User: The target is a solute-binding protein family 3/N-terminal domain-containing protein from Oleiphilus sp. HI0079, possibly just one domain of it.

Target: MAKKATVDGLLTYPSKSRQEYLLFSERPTYVMDYSYVIYNKNNPRSAELARLPSFRALGDFIMATEGPDVADSWEEVNLPIDAFPRFYVNKAIQMFHLVLRRNSADYFIRNLEEAKYIARSLGYSEQLGYTKVTFKTQNVVPFHLGIQRSHPKSQYIIQQINAVQRSQEFEQEAMQIIKRYQ

Starting 70-residue minibinder: MRREIRREIERLERRLEELRRRRREEGEEGGEEEEIPAEFKILFLAAFIIIVFFGSDSVSISLEGNEVIF

In silico complex, binder last:
Amino acid sequence: MAKKATVDGLLTYPSKSRQEYLLFSERPTYVMDYSYVIYNKNNPRSAELARLPSFRALGDFIMATEGPDVADSWEEVNLPIDAFPRFYVNKAIQMFHLVLRRNSADYFIRNLEEAKYIARSLGYSEQLGYTKVTFKTQNVVPFHLGIQRSHPKSQYIIQQINAVQRSQEFEQEAMQIIKRYQ
Amino acid sequence: MRREIRREIERLERRLEELRRRRREEGEEGGEEEEIPAEFKILFLAAFIIIVFFGSDSVSISLEGNEVIF
Repeated sequence: MAKKATVDGLLTYPSKSRQEYLLFSERPTYVMDYSYVIYNKNNPRSAELARLPSFRALGDFIMATEGPDVADSWEEVNLPIDAFPRFYVNKAIQMFHLVLRRNSADYFIRNLEEAKYIARSLGYSEQLGYTKVTFKTQNVVPFHLGIQRSHPKSQYIIQQINAVQRSQEFEQEAMQIIKRYQ
Repeated sequence: MRREIRREIERLERRLEELRRRRREEGEEGGEEEEIPAEFKILFLAAFIIIVFFGSDSVSISLEGNEVIF
């Protein structure tokens, strides 16, 4: 794993199993929120996508998504295939091409900051539209820093991480980084 | 696509090297605690960048290696 040093911690979702061997920070460093519908502003139906009355209206549009060989329980619950037509792609970047370049599909679901960065990197920033919707279940993934409980200084380290995360200085620097790459 | 993020990570790594160099020059024997919050912040920001922009589901951190692993 590490080239010359052992792994001391992970920035990850604090599952129950991970909590058994990792000591996690009190607050998330970042919350990935997959409640954004990403669409092309030049789509002839973009006004509808900008003003969705509910997520159920997405059934009138075509999603781009990775698959079908990936089981995604959130997608199965919230966007079942019999009600939400879709094109499958093999790589995430293909969703951006299908929706933001070609209008071959109408939308995809993604975390907004990642979508903005990838779209900018591909030259699609001006076409990028997004709408936040409420699905049946939330797809939010909080990421916490977890330190190996076996680390001799684990309690001290997590205390210092918690102090950093409560500071406005950290929040402002993280926000500046996000804005820099959007 | 990765060039901008790689440069940001390199900038953060240089900040870590500078902090460690200053600590050694100032003769800080066993005084790791004064510099630990700054080192954690920098590694933390690097891991944050990777999570946000690369869509990773976890990022490993090594304190002795001055690095994040993804």

How does the design sit on the target?

Reply: It has two helices followed by a strand, but no reliable placement, so no contacts can be assigned. Structures and outcomes here are all computed, with no assay behind them. Each trial alters the parent, the best binder so far.

User: The first trial puts F44->W and A47->E in the second helix. Is the variant predicted to be stronger or weaker?

Reply: Weaker, by prediction. It adds bulk and charge to a hydrophobic stretch and still has no dependable pose, so contacts cannot explain the drop.

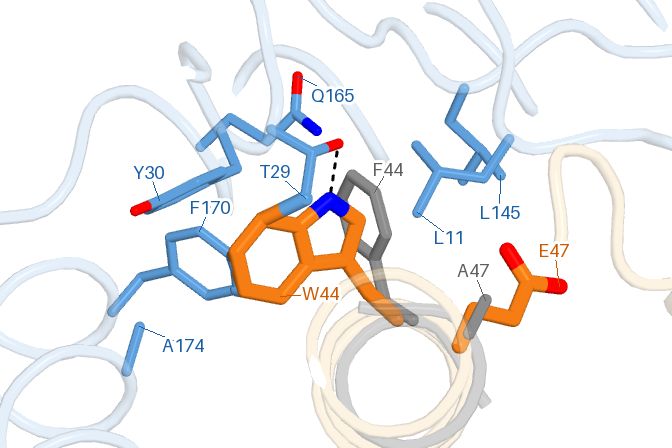
F44->W and A47->E near target L11, T29 and F170, with old side chains gray, new ones orange and target residues blue. These views use one predicted model apiece and draw its polar contacts as dashes; the description keeps to bonds found in a majority of the models.

User: Do E8->V in the first helix and K41->E in the second compromise predicted recognition?

Reply: Yes, modelled recognition suffers. One charge is removed and another reversed, but with the placement unresolved, neither can be blamed.

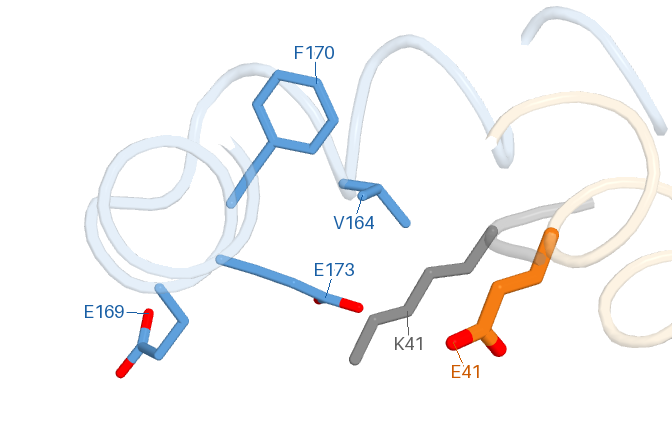
K41->E with target V164, E169, F170 and E173.

User: Indicate whether F44->Y, with I61->V in the strand, raises, lowers or preserves computed binding.

Reply: The pair lowers it in the prediction. Position 44 stays aromatic, position 61 shrinks, and the pose remains uncertain.

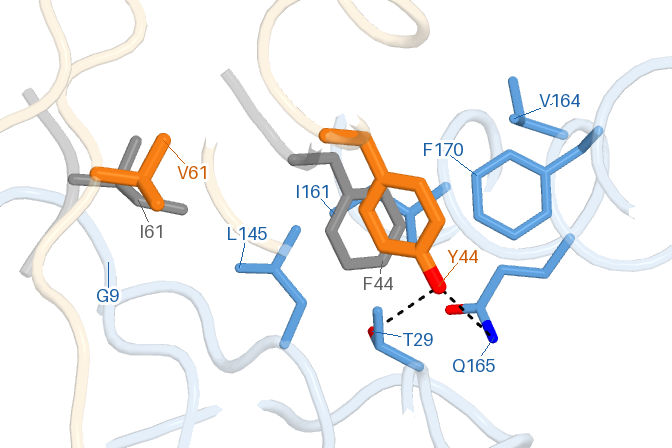
F44->Y and I61->V with target G9, L145 and F170.

User: After I36->F and F53->M, both in the second helix, is the binder modelled to bind more or less avidly?

Reply: Less avidly, the prediction suggests. Moving an aromatic ring along the helix yields no trustworthy interface.

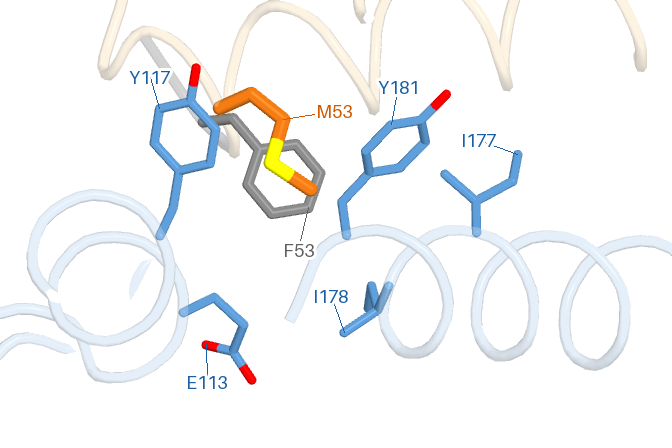
F53->M with target Y117, I178 and Y181.

User: Are V52->L in that helix and L63->V in a loop expected to enhance or reduce affinity?

Reply: They are expected to reduce it. Both remain aliphatic, and there is no settled pose to show why.

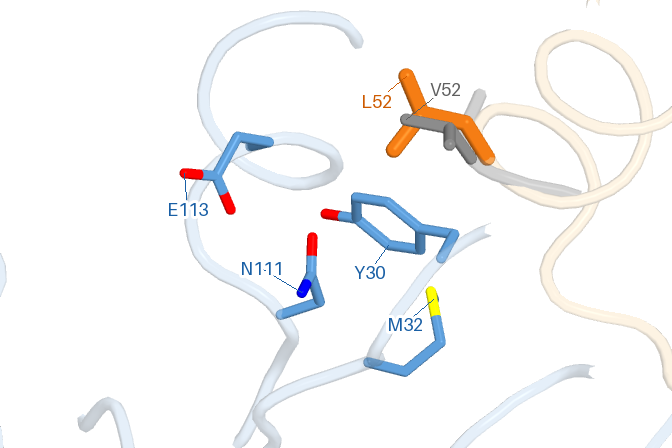
V52->L with target Y30, M32 and E113.

User: Is the loop variant E32->Y a stronger or weaker binder in the prediction?

Reply: Neither, it is predicted to be about on par. Its placement is also unclear, and the starting design remains the parent.

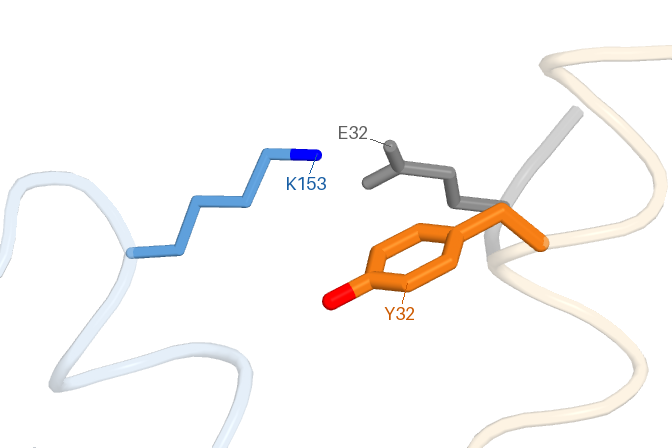
E32->Y with target K153.

User: Does F44->L alone compromise predicted recognition?

Reply: No, predicted recognition improves greatly, and this becomes the parent. A well-defined pose appears, with L44 against target L145, I161, V164, Q165 and F170. Leucine probably fits this largely hydrophobic hollow better than a rigid ring. That agrees with the tryptophan and tyrosine results, though each came with another substitution.

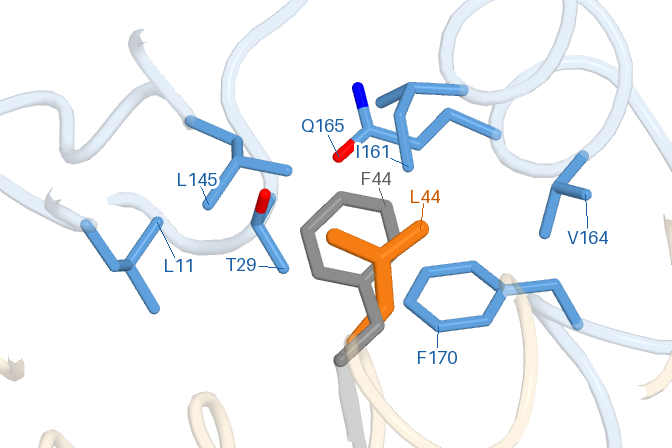
F44->L with target L145, I161, V164, Q165 and F170.

User: Binder A47 rests on target L11, and loop residue E64 grazes target D8. Do A47->V and E64->N raise, lower or preserve modelled binding?

Reply: They lower modelled binding. Both keep their partners, and binder I51 and V59 gain packing, but F40, L44 and L45 lose target I161, L145 and A174, respectively. The larger valine may nudge the helix out of place, though it is not tested alone.

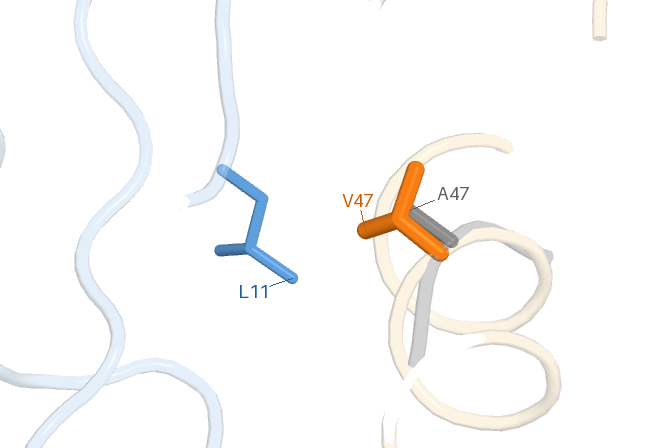
A47->V with target L11.

User: In the second helix, F48 contacts target T29, Y30, A174 and I178, while F53 meets target Y117 and Y181. After F48->W and F53->L, is predicted binding more or less avid?

Reply: Much less avid, as computed. W48 adds target M175 and L53 adds target I178, while binder I5 loses target Y181. Extra contacts need not mean a better fit: tryptophan may crowd its site, or the tyrosines may prefer a ring at 53.

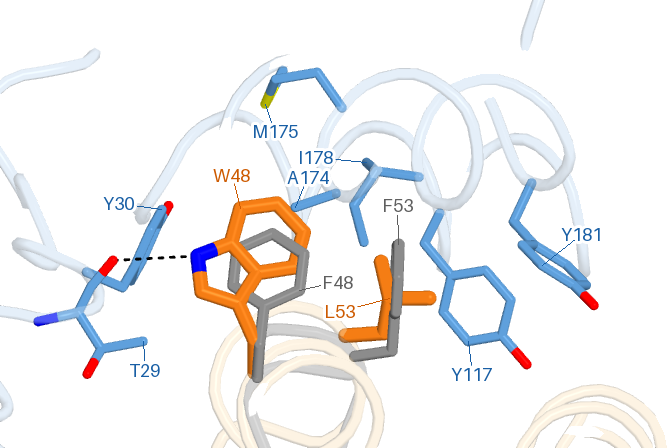
F48->W and F53->L with target Y30, Y117, M175, I178 and Y181.

User: Binder K41 touches target V164 and forms a salt bridge with target E173. Binder L63 lies against target D8 and I157, with a backbone hydrogen bond to D8. Are K41->R and L63->I expected to enhance or reduce affinity?

Reply: They are expected to enhance it, and both carry forward. R41 keeps lysine's contacts and reaches target E169 and F170. I63 retains its partners, and binder E64 gains a backbone hydrogen bond to target D8. Arginine's broad, charged tip plausibly suits this acidic edge, but either substitution could be responsible.

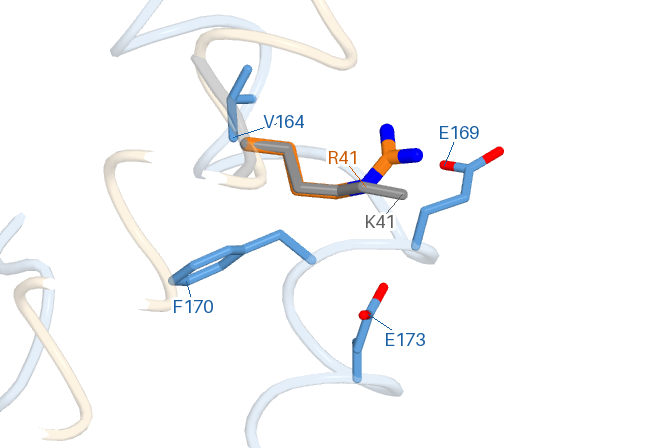
K41->R with target V164, E169, F170 and E173.

User: First-helix I5 nestles against target Y117 and Y181. Is I5->T predicted to be stronger or weaker?

Reply: Weaker, in the prediction. T5 touches both rings and hydrogen-bonds to Y117, while binder D57 loses its backbone hydrogen bond to target T12. The new polar bond probably cannot repay the lost hydrophobic surface.

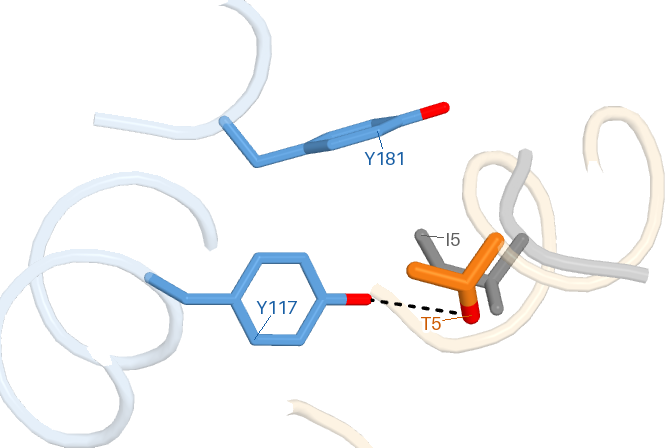
I5->T with target Y117 and Y181.

User: In the second helix, P37 brushes target Q160 and V164, and V49 would replace an isoleucine lying on target I177. Do P37->E and I49->V compromise modelled recognition?

Reply: No, modelled recognition improves, and both join the parent. E37 also skims target A163 and S167, and V49 keeps I177. Binder M1 gains packing on target Y117 and binder R11 hydrogen-bonds to target Y181, although E64 loses its backbone bond. The helices may settle better, but the substitutions' contributions cannot be separated.

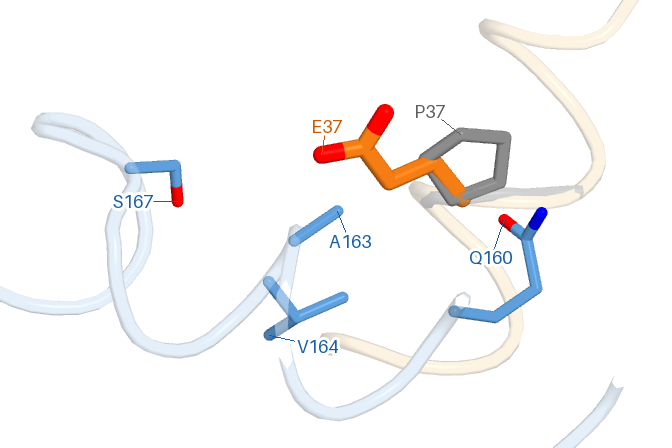
P37->E with target Q160, A163, V164 and S167.

User: First-helix E13 and loop residue G65 have no consistent target partners. Do E13->R and G65->R raise, lower or preserve computed binding?

Reply: They roughly preserve computed binding and are not kept. R13 finds no lasting partner and R65 only grazes target T6, so both seem peripheral. Binder R41 regains a salt bridge to target E173, which the parent lacks, while M1 loses its packing on target Y117.

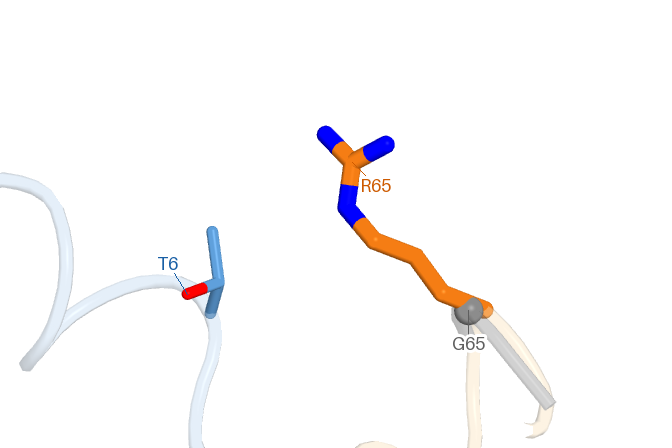
G65->R with target T6.

User: Binder I5 contacts target Y117 and Y181, and strand residue V59 pairs backbone to backbone with target L11. After I5->E and V59->A, is modelled binding more or less avid?

Reply: Far less avid, by prediction. A59 keeps the pairing. E5 hydrogen-bonds to Y117 but loses Y181, and binder M1 leaves target S121, though R41 regains its salt bridge. As with threonine, polarity at 5 seems unsuited to the rings, and alanine may also weaken the strand.

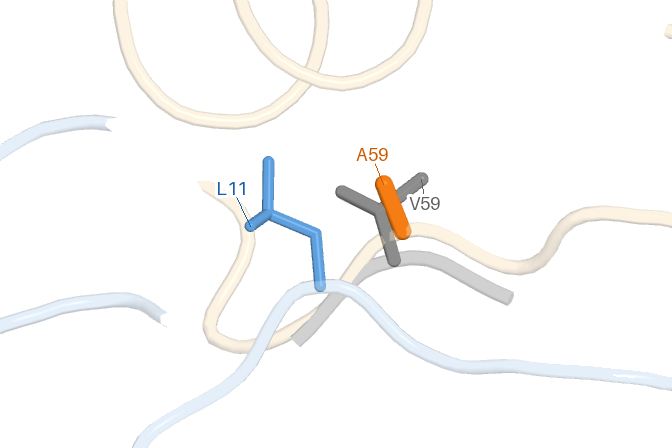
V59->A with target L11.

User: First-helix L12 lightly touches target E173, and second-helix E33 lightly touches target Q160. Are L12->E and E33->K expected to enhance or reduce affinity?

Reply: They are expected to reduce it sharply. E12 brings negative charge close to E173, and K33 has no stable contact. Binder M1 loses target Y117 and S121, despite new contacts from binder E4, R11 and L44. Repulsion is a plausible cause, though E12 is not isolated.

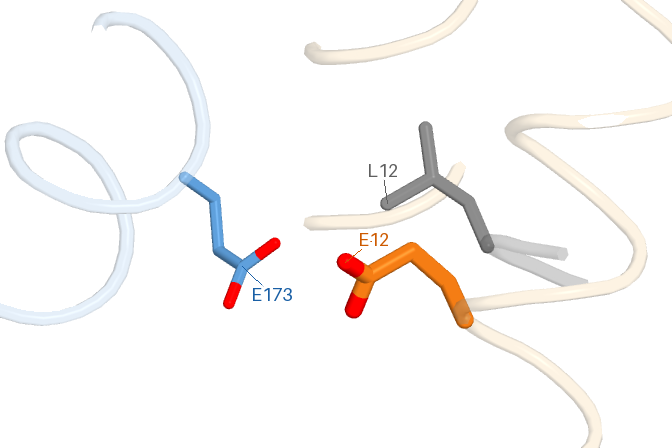
L12->E with target E173, the old binder overlaid on the new pose.

User: Which design is best overall, and what does this target want?

Reply: The best carries P37->E, K41->R, F44->L, I49->V and L63->I, and is predicted to bind far better than the start.

Final design: MRREIRREIERLERRLEELRRRRREEGEEGGEEEEIEAEFRILLLAAFVIIVFFGSDSVSISIEGNEVIF

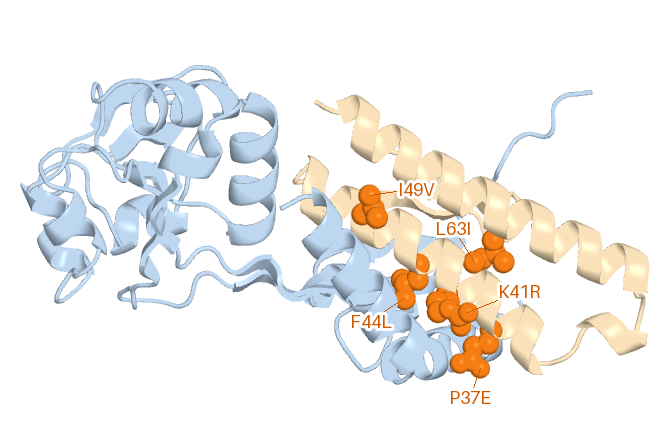
The whole final complex, with the target pale blue, the binder pale orange and side chains that differ from the start as orange spheres.

The predictions favor a hydrophobic second helix, above all leucine at 44, against target T29, L145, Q165 and F170. Binder F40, L45, A47, F48, V49, I51 and V52 extend that surface, while I5 and F53 cover target Y117 and Y181. Binder V59, I61 and I63 make backbone hydrogen bonds along target D8, G9 and L11.

At the rim, the favored design has R41 near target E169 and salt bridges from binder E4, E8 and R15 to target R120, R180 and E173, respectively. The predictions disfavor aromatic rings at 44 and polar side chains at 5. Less certainly, since these substitutions came in pairs, they argue against extra bulk at 47 or 48 and an acid at 12, beside target E173.